How does a binder grip a surface where oily side chains lie among charges of both signs? The target here, a DUF2591 domain-containing protein, offers methionines and a phenylalanine among arginines, lysines and acidic residues. Structures and binding effects alike are computed, not measured, and may be mistaken.

The target: MTKIKTSELTGKALDWAVAVALGHEVKVRGWQDITDTLDPVEDAEMIAFHRERKTVRVSARQLPGSGMWPNPKYSTDWAQGGPIIEREEIGFFQKKDEGYCQAAKPGAEFVRRGPTPLIAAMRCFVASKLGDEVDVPEELL

The starting design, an 89-residue minibinder: SEEIEKKFEKMLKNKSIAQLTEILEALYVKLEANPGVKPNKNTLILIAVLIKLLKEKIASKSDGDLSDDKKEDIYFLIADVKELVKEAQ

Predicted structure:
């Protein structure tokens, strides 16, 4: 675990933090753990892909045993992040000419910026639930 | 066995990566919901055929180029299903 400012969260680390803030059960597995479970002959191409990319899997679900481990993509998939924005009453604006978006909860609370509305809003949401810093698995950084 | 495998291959060979992924996801959900229950032989053959066809279609780019992120998601699904099948046996 490494302490990271919520203003700096991005990618899988941000999506992980959103899942934690939602109260989901979250799993993180490194590429070596994934390749160790695969067949070295049958799955050679898959193993090569995971090794080259040094892939890390983030999986989350609301309750243990309730179904498939969803692949959280809150900060890049509007279908996943949009309902959070709506439910949490997060407002945002875009300043594309200045290269940032800004998001906040009502009363200008938990103000966060990012390169996209989803990233800004998800940082805002994480800050509102987990504070200005979060401990993040090092595999996601 | 081999006849059943060939029937599944014929039925599934023309499905897209997205369609094959949906079928494999549904099987994952069933396996995960029933821990400790051994899948029947036909289910195991179906899973094996789905994984084979997905890997072949991804390698051949038969449905066009997949992004690395989408490829990663499908490869994780395959790994998860293989792990659940191993645990059930």
């Amino acid at each position: 675990m490494t302490k990271i400012k919520t203003s700096e969260l991005t990618g899988k680390a941000l999506d992980w933090a959103v899942a934690v803030a939602l109260g989901h059960e979250v799993k993180v597995r490194g590429w070596q753990d994934i390749t160790d479970t695969l067949d070295p002959v049958e799955d050679a191409e898959m193993i090569a892909f995971h090794r080259e990319r040094k892939t890390v899997r983030v999986s989350a679900r609301q309750l243990p045993g309730s179904g498939m481990w969803p692949n959280p993509k809150y900060s890049t998939d509007w279908a996943q992040g949009g309902p959070i924005i709506e439910r949490e009453e997060i407002g945002f604006f875009q300043k594309k000419d200045e290269g940032y978006c800004q998001a906040a909860k009502p009363g200008a609370e938990f103000v966060r910026r990012g390169p996209t509305p989803l990233i800004a809003a998800m940082r805002c949401f994480v800050a509102s639930k987990l504070g200005d810093e979060v401990d993040v698995p090092e595999e996601l950084l | 066995s081999e006849e059943i495998e060939k029937k599944f291959e014929k039925m599934l060979k023309n499905k897209s990566i997205a369609q094959l992924t949906e079928i494999l996801e549904a099987l994952y959900v069933k396996l995960e919901a029933n821990p400790g229950v051994k899948p029947n032989k036909n289910t195991l053959i179906l899973i094996a055929v789905l994984i084979k066809l997905l890997k072949e279609k991804i390698a051949s780019k038969s449905d066009g180029d997949l992004s690395d992120d989408k490829k990663e998601d499908i490869y994780f699904l395959i790994a998860d299903v293989k792990e659940l099948v191993k645990e059930a046996q």

The binder meets the target mainly through helix 4 (contacts from position 68 to 83), helped by helices 2 and 3. Each step makes substitutions in the running best, initially the starting design, and is compared with it.

Step 1. Binder Y28 touches target M68, K71 lies against target F49, and D73 bonds to target N71 and K73. What do Y28R, K71Q and D73E do?

Prediction: Affinity stays about level. R28 leaves M68, but Q71 keeps F49 and E73 keeps the K73 salt bridge, which may be enough.

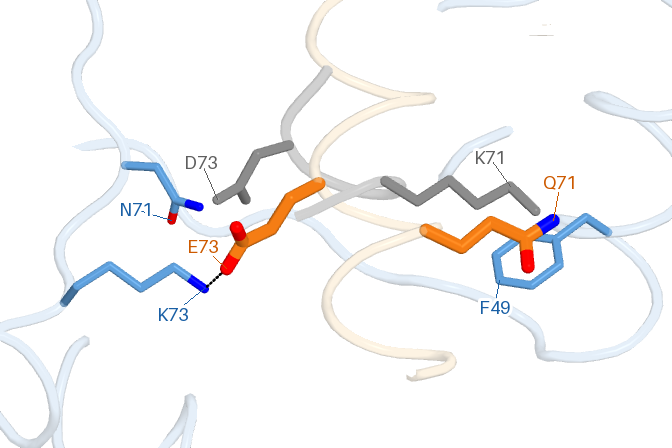
D73E and K71Q near target F49, N71 and K73, with old side chains gray, new ones orange and target residues blue. In every panel, a dashed line is a polar contact in that particular model; the text goes by what most predictions agree on, which may be fewer bonds.

Step 2. Binder E72 bridges to target K12 and R53 and touches F49 and T55; F76 covers target I34, H50, T55, V56 and R57; E83 pairs with target R29. How do E72H, F76H and E83F fare?

Prediction: Affinity falls. The histidines keep some packing and F83 finds target T37, but both glutamates' salt bridges vanish, a plausible cost on this basic face.

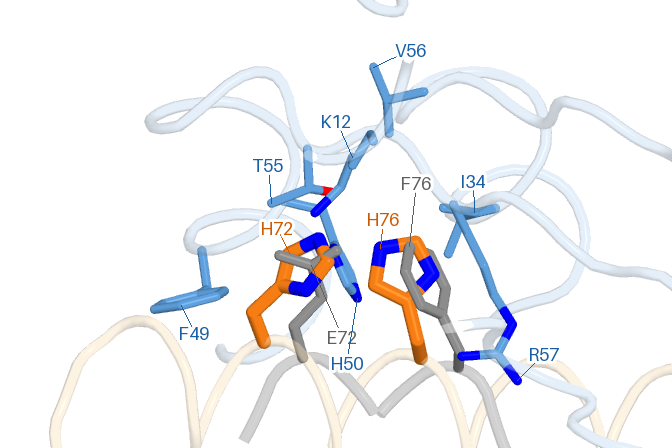
F76H and E72H near target K12, F49, H50 and R57.

Step 3. On helix 2, Y28 touches target M68 and E32 pairs with target R61. Do Y28F and E32D matter?

Prediction: Affinity hardly moves. F28 still meets M68, so the hydroxyl seems dispensable. D32 keeps R61 and adds contact with target G67 and M68.

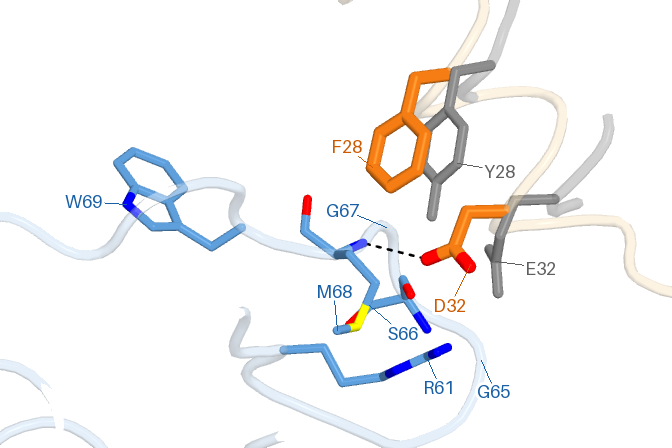
E32D and Y28F near target R61, G67 and M68.

Step 4. Y28 contacts target M68, K71 target F49, and F76 the patch around target H50. What if Y28D, K71E and F76D make them all acidic?

Prediction: Affinity drops. D28 loses M68, E71 stays on F49, and D76 trades broad packing for a salt bridge to target R57. The blame cannot be divided.

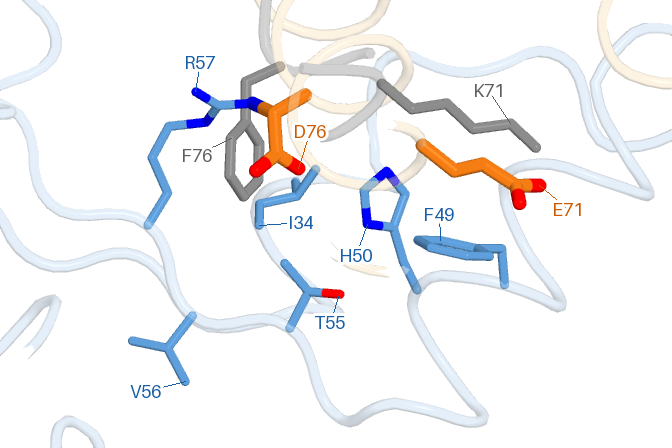
F76D and K71E near target F49, H50 and R57.

Step 5. E32 pairs with target R61, K71 touches target F49, and K82 bridges to target E42 and D43. What follows from E32Q, K71E and K82N?

Prediction: Affinity falls steeply, and the binder cannot be placed reliably. Losing a lysine opposite the acidic residues while adding a glutamate may upset the charge match.

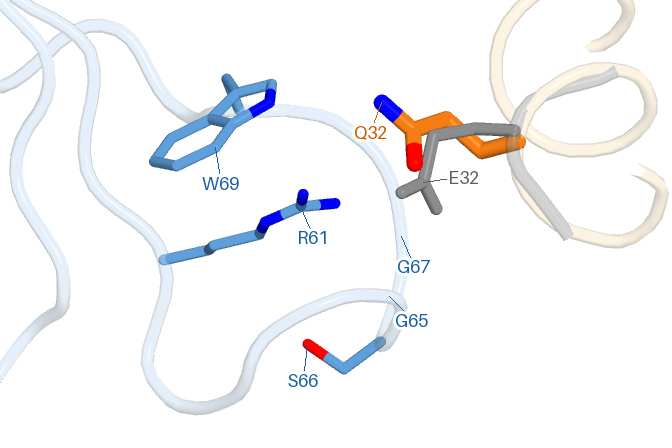
E32Q, with the variant laid onto the earlier pose, near target R61, G67 and W69.

Step 6. E32, D73 and K82 form salt bridges to target R61, K73 and the E42/D43 pair, respectively. What about E32Q, D73N and K82H?

Prediction: Affinity declines. Q32 meets target M68, H82 meets target L38, and N73 has no steady partner. The new packing apparently cannot replace the charge pairs.

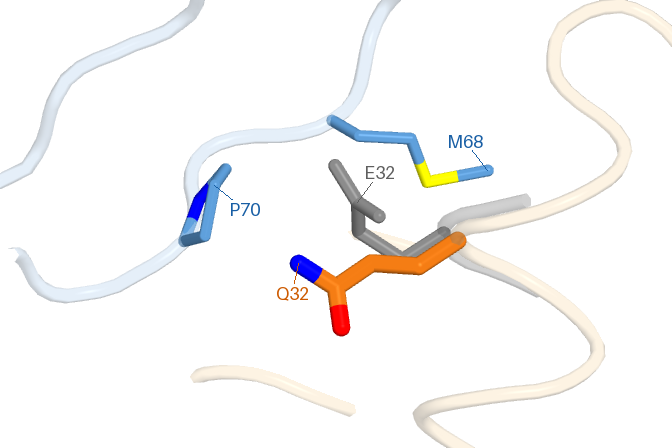
E32Q, with the old binder laid onto the new pose, near target M68 and P70.

Step 7. Y28 rests on target M68, F76 covers the target's H50 patch, and K82 pairs with target E42 and D43. Where do Y28D, F76D and K82L lead?

Prediction: Affinity is lower. D28 loses contact, D76 pairs with target R57, and L82 only grazes target L38. Every variant lacking K82 has lost ground, though none isolates it.

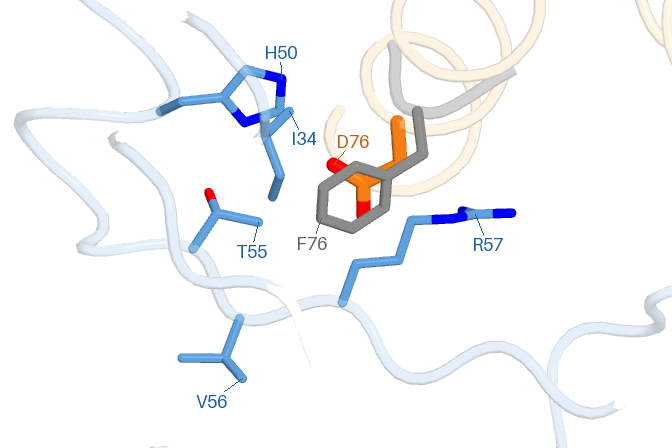
F76D near target I34, H50 and R57.

Step 8. E25 on helix 2 has no steady partner, Y28 touches target M68, and F76 spans the target's H50 patch. What do E25D, Y28D and F76I bring?

Prediction: Affinity is much the same. Neither aspartate holds the target, and I76 keeps only target T55 and R57. Neither aromatic ring appears essential.

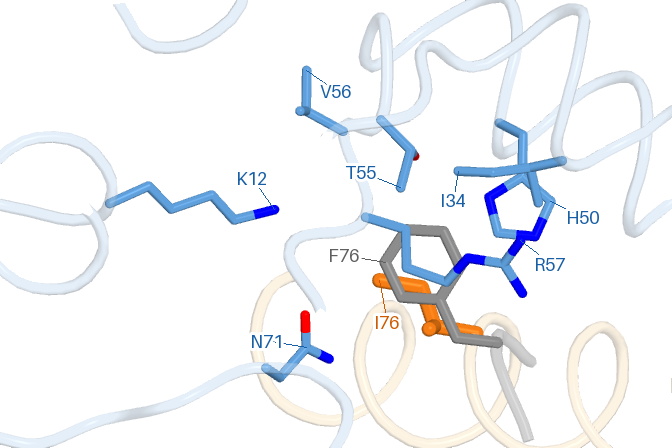
F76I near target H50, T55 and R57.

Step 9. E25 makes no lasting contact, while E72 bridges to target K12 and R53 and lies against F49 and T55. How do E25D and E72V compare?

Prediction: Affinity holds roughly steady. D25 brushes target M68, and V72 loses the bridges but keeps F49 and T55. Packing may matter more than charge at 72.

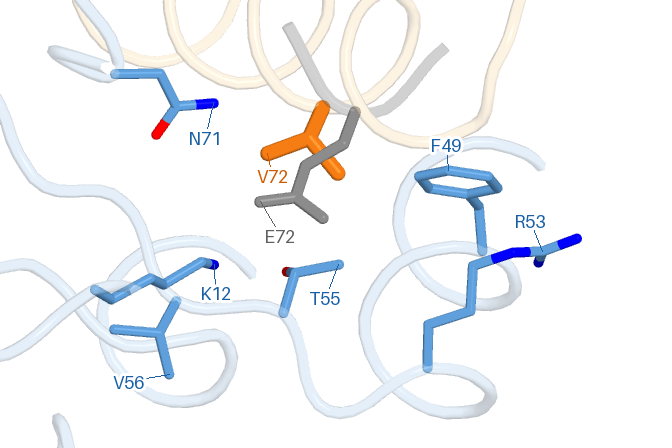
E72V near target K12, F49, R53 and T55.

Step 10. On helix 4, K70 has no steady partner and A79 grazes target I34, L38 and M46. What comes of K70A and A79S?

Prediction: Affinity rises, and this becomes the running best. A70 stays out of contact, while S79 also brushes target H50. Some salt bridges elsewhere disappear, so the contacts leave the gain unexplained.

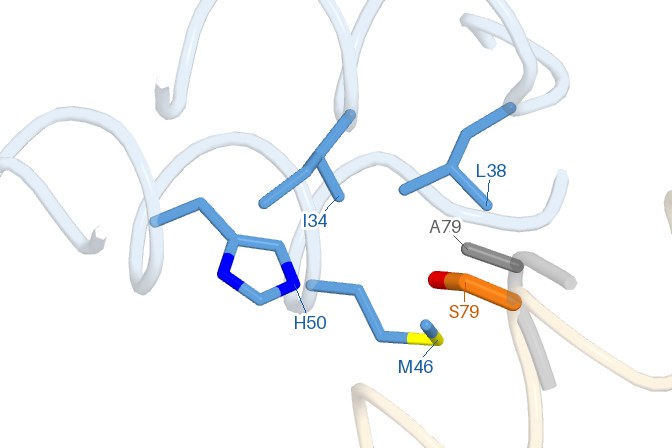
A79S near target I34, L38, M46 and H50.

Step 11. K55 on helix 3 contacts target E42, D43 and M46; D68 bridges to target R53 and touches F49; K71 also touches F49. What do K55H, D68A and K71Q change?

Prediction: Affinity rises again, and all three substitutions carry forward. H55 keeps M46, A68 touches R53, and Q71 keeps F49. Fewer charges may be cheaper to strip of water beside these oily residues.

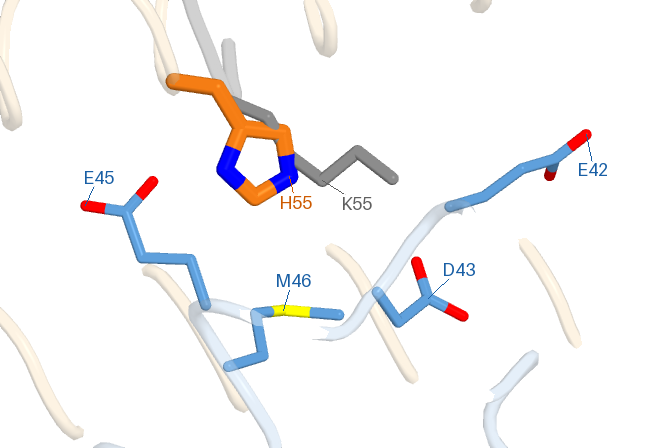
K55H near target E42, D43 and M46.

Step 12. E32 now meets target G67 and M68, A59 on helix 3 grazes target E45, and Y75 lies against target M46 and F49. What happens with E32D, A59R and Y75D?

Prediction: Affinity falls sharply. The binder shifts: D32 pairs with target R61, R59 with target D43, and D75 hydrogen-bonds to target H50 but leaves F49. Replacing a ring with a charge beside M46 is probably costly.

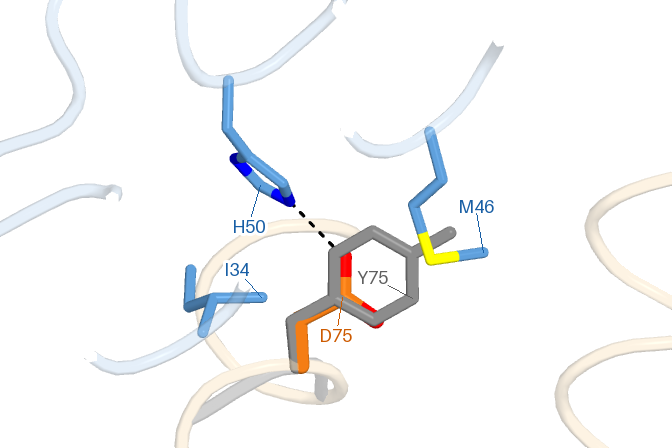
Y75D, with the old binder laid onto the new pose, near target I34, M46 and H50.

Step 13. Q71 and E72 both touch target F49, and E72 also reaches target T55 and K12. How do Q71V and E72S fare?

Prediction: There is a large fall in affinity. Both keep F49, but S72 loses T55 and K12. Serine may be too small to pack as valine did, or V71, a poor helix former, may contribute.

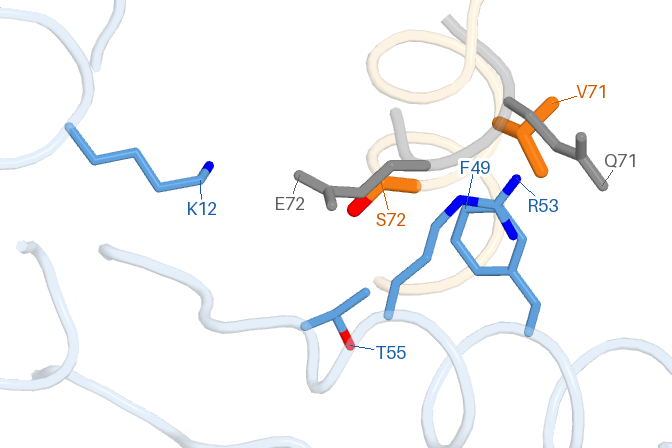
E72S and Q71V near target K12, F49 and T55.

Step 14. E22 on helix 2 has no steady partner, E32 meets target G67 and M68, and F76 touches target H50, T55 and R57. What results from E22K, E32A and F76D?

Prediction: Affinity rises, giving a new running best. K22 makes no steady contact, A32 keeps G67 and M68, and D76 bridges to R57 and hydrogen-bonds to target N71. That hydrogen bond, absent in steps 4 and 7, may help, but the background and accompanying substitutions also differ.

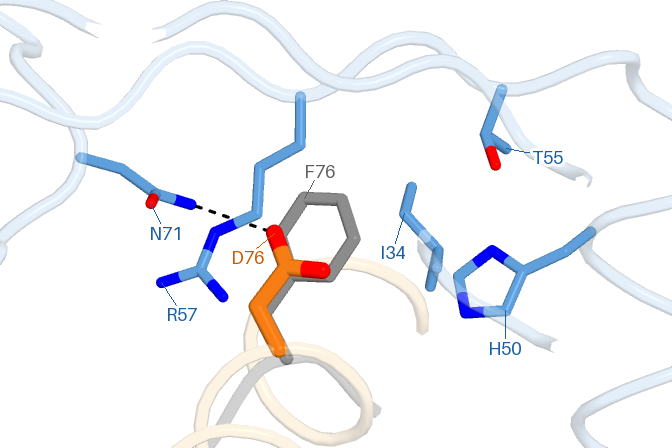
F76D near target H50, R57 and N71.

Step 15. D73 pairs with target K73, S79 grazes target I34, L38, M46 and R57, and E83 pairs with target R29. What do D73Q, S79M and E83Q do?

Prediction: Affinity drops heavily. Q73 only brushes K73, M79 presses against I34, M46 and R57, and Q83 moves to the target's G67–W69 loop. Lost salt bridges or crowding at 79 could be responsible.

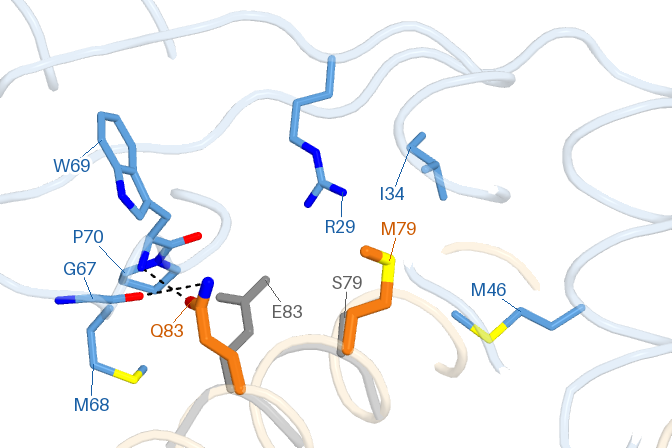
S79M and E83Q, with the old binder laid onto the new pose, near target R29, I34, M46 and M68.

Step 16. A68 grazes target F49 and R53, E72 contacts target K12, F49 and T55, and Y75 covers target M46 and F49. What about A68Q, E72L and Y75M?

Prediction: Affinity plunges, and no dependable binding arrangement emerges. Leucine and methionine are oily, so the shape of the packing around F49 may be what matters.

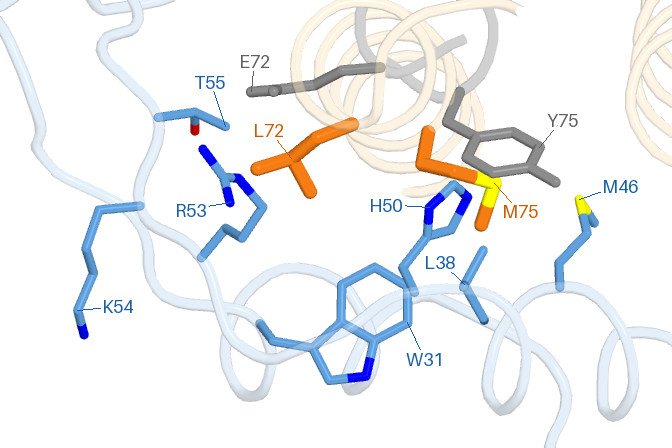
E72L and Y75M near target M46, H50, R53 and T55.

Step 17. H55 hydrogen-bonds to target D43 and touches M46, E72 contacts target K12, F49 and T55, and E83 pairs with target R29. Where do H55Q, E72Y and E83Q lead?

Prediction: Affinity falls a long way, and the binder's position is uncertain. Tyrosine may be too bulky at 72, and Q83 cannot form a salt bridge.

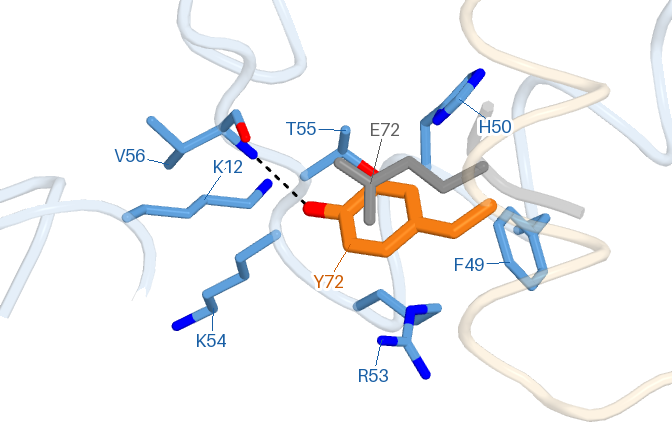
E72Y near target K12, F49, R53 and T55.

Step 18. A32 sits against target G67 and M68, L46 on helix 3 has no steady partner, and H55 contacts target D43 and M46. How do A32E, L46Q and H55Q compare?

Prediction: Affinity falls. Q55 preserves the histidine's contacts, while E32 and Q46 hold nothing steadily. Losing the loop contact may hurt, or Q46 may weaken the binder's own fold.

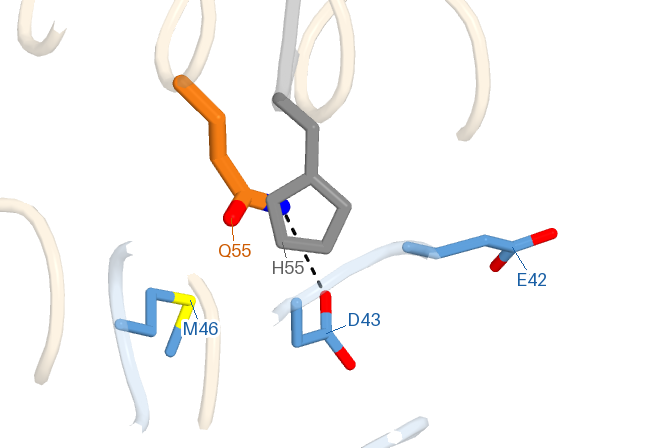
H55Q near target E42, D43 and M46.

The best design overall comes from step 14 and carries E22K, E32A, K55H, D68A, K70A, K71Q, F76D and A79S. Its predicted affinity is far above the starting design's, and its interface is modelled with confidence.

Its sequence: SEEIEKKFEKMLKNKSIAQLTKILEALYVKLAANPGVKPNKNTLILIAVLIKLLHEKIASKSDGDLSADAQEDIYDLISDVKELVKEAQ

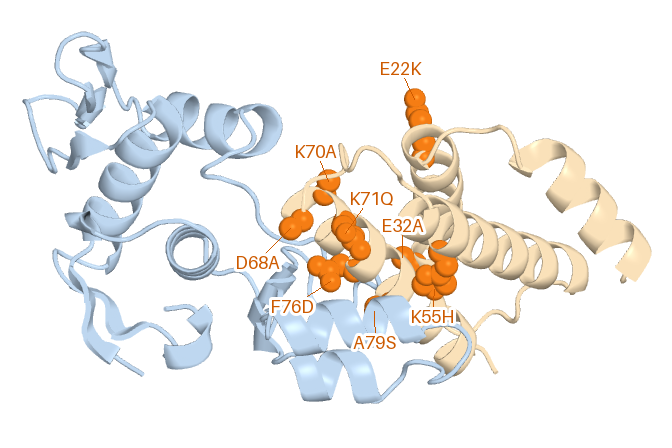
The final complex, with the target pale blue, the binder pale orange and side chains that differ from the start as orange spheres.

What does this target want? The predictions favor a helix that covers the target's M46 and F49 with binder Y75 and I78, flanked by uncharged Q71 and H55. Position 72 appears to need a side chain that fits against target F49 and T55, as glutamate and valine do. Small residues at 32, 68 and 79 belong to the best design, and A32 and Y28 meet the target's M68 loop.

Around that center, the predictions favor matched charges: binder K82 opposite target E42 and D43, D73 opposite target K73, D80 opposite target R57, and E83 opposite target R29. Aspartate at 76 also pairs with R57, though its value seems to depend on context.

They argue against removing K82 or E83, replacing Y75, enlarging 79, and putting serine, leucine or an aromatic ring at 72. These substitutions always come with others, so each warning is an inference from the combinations tried.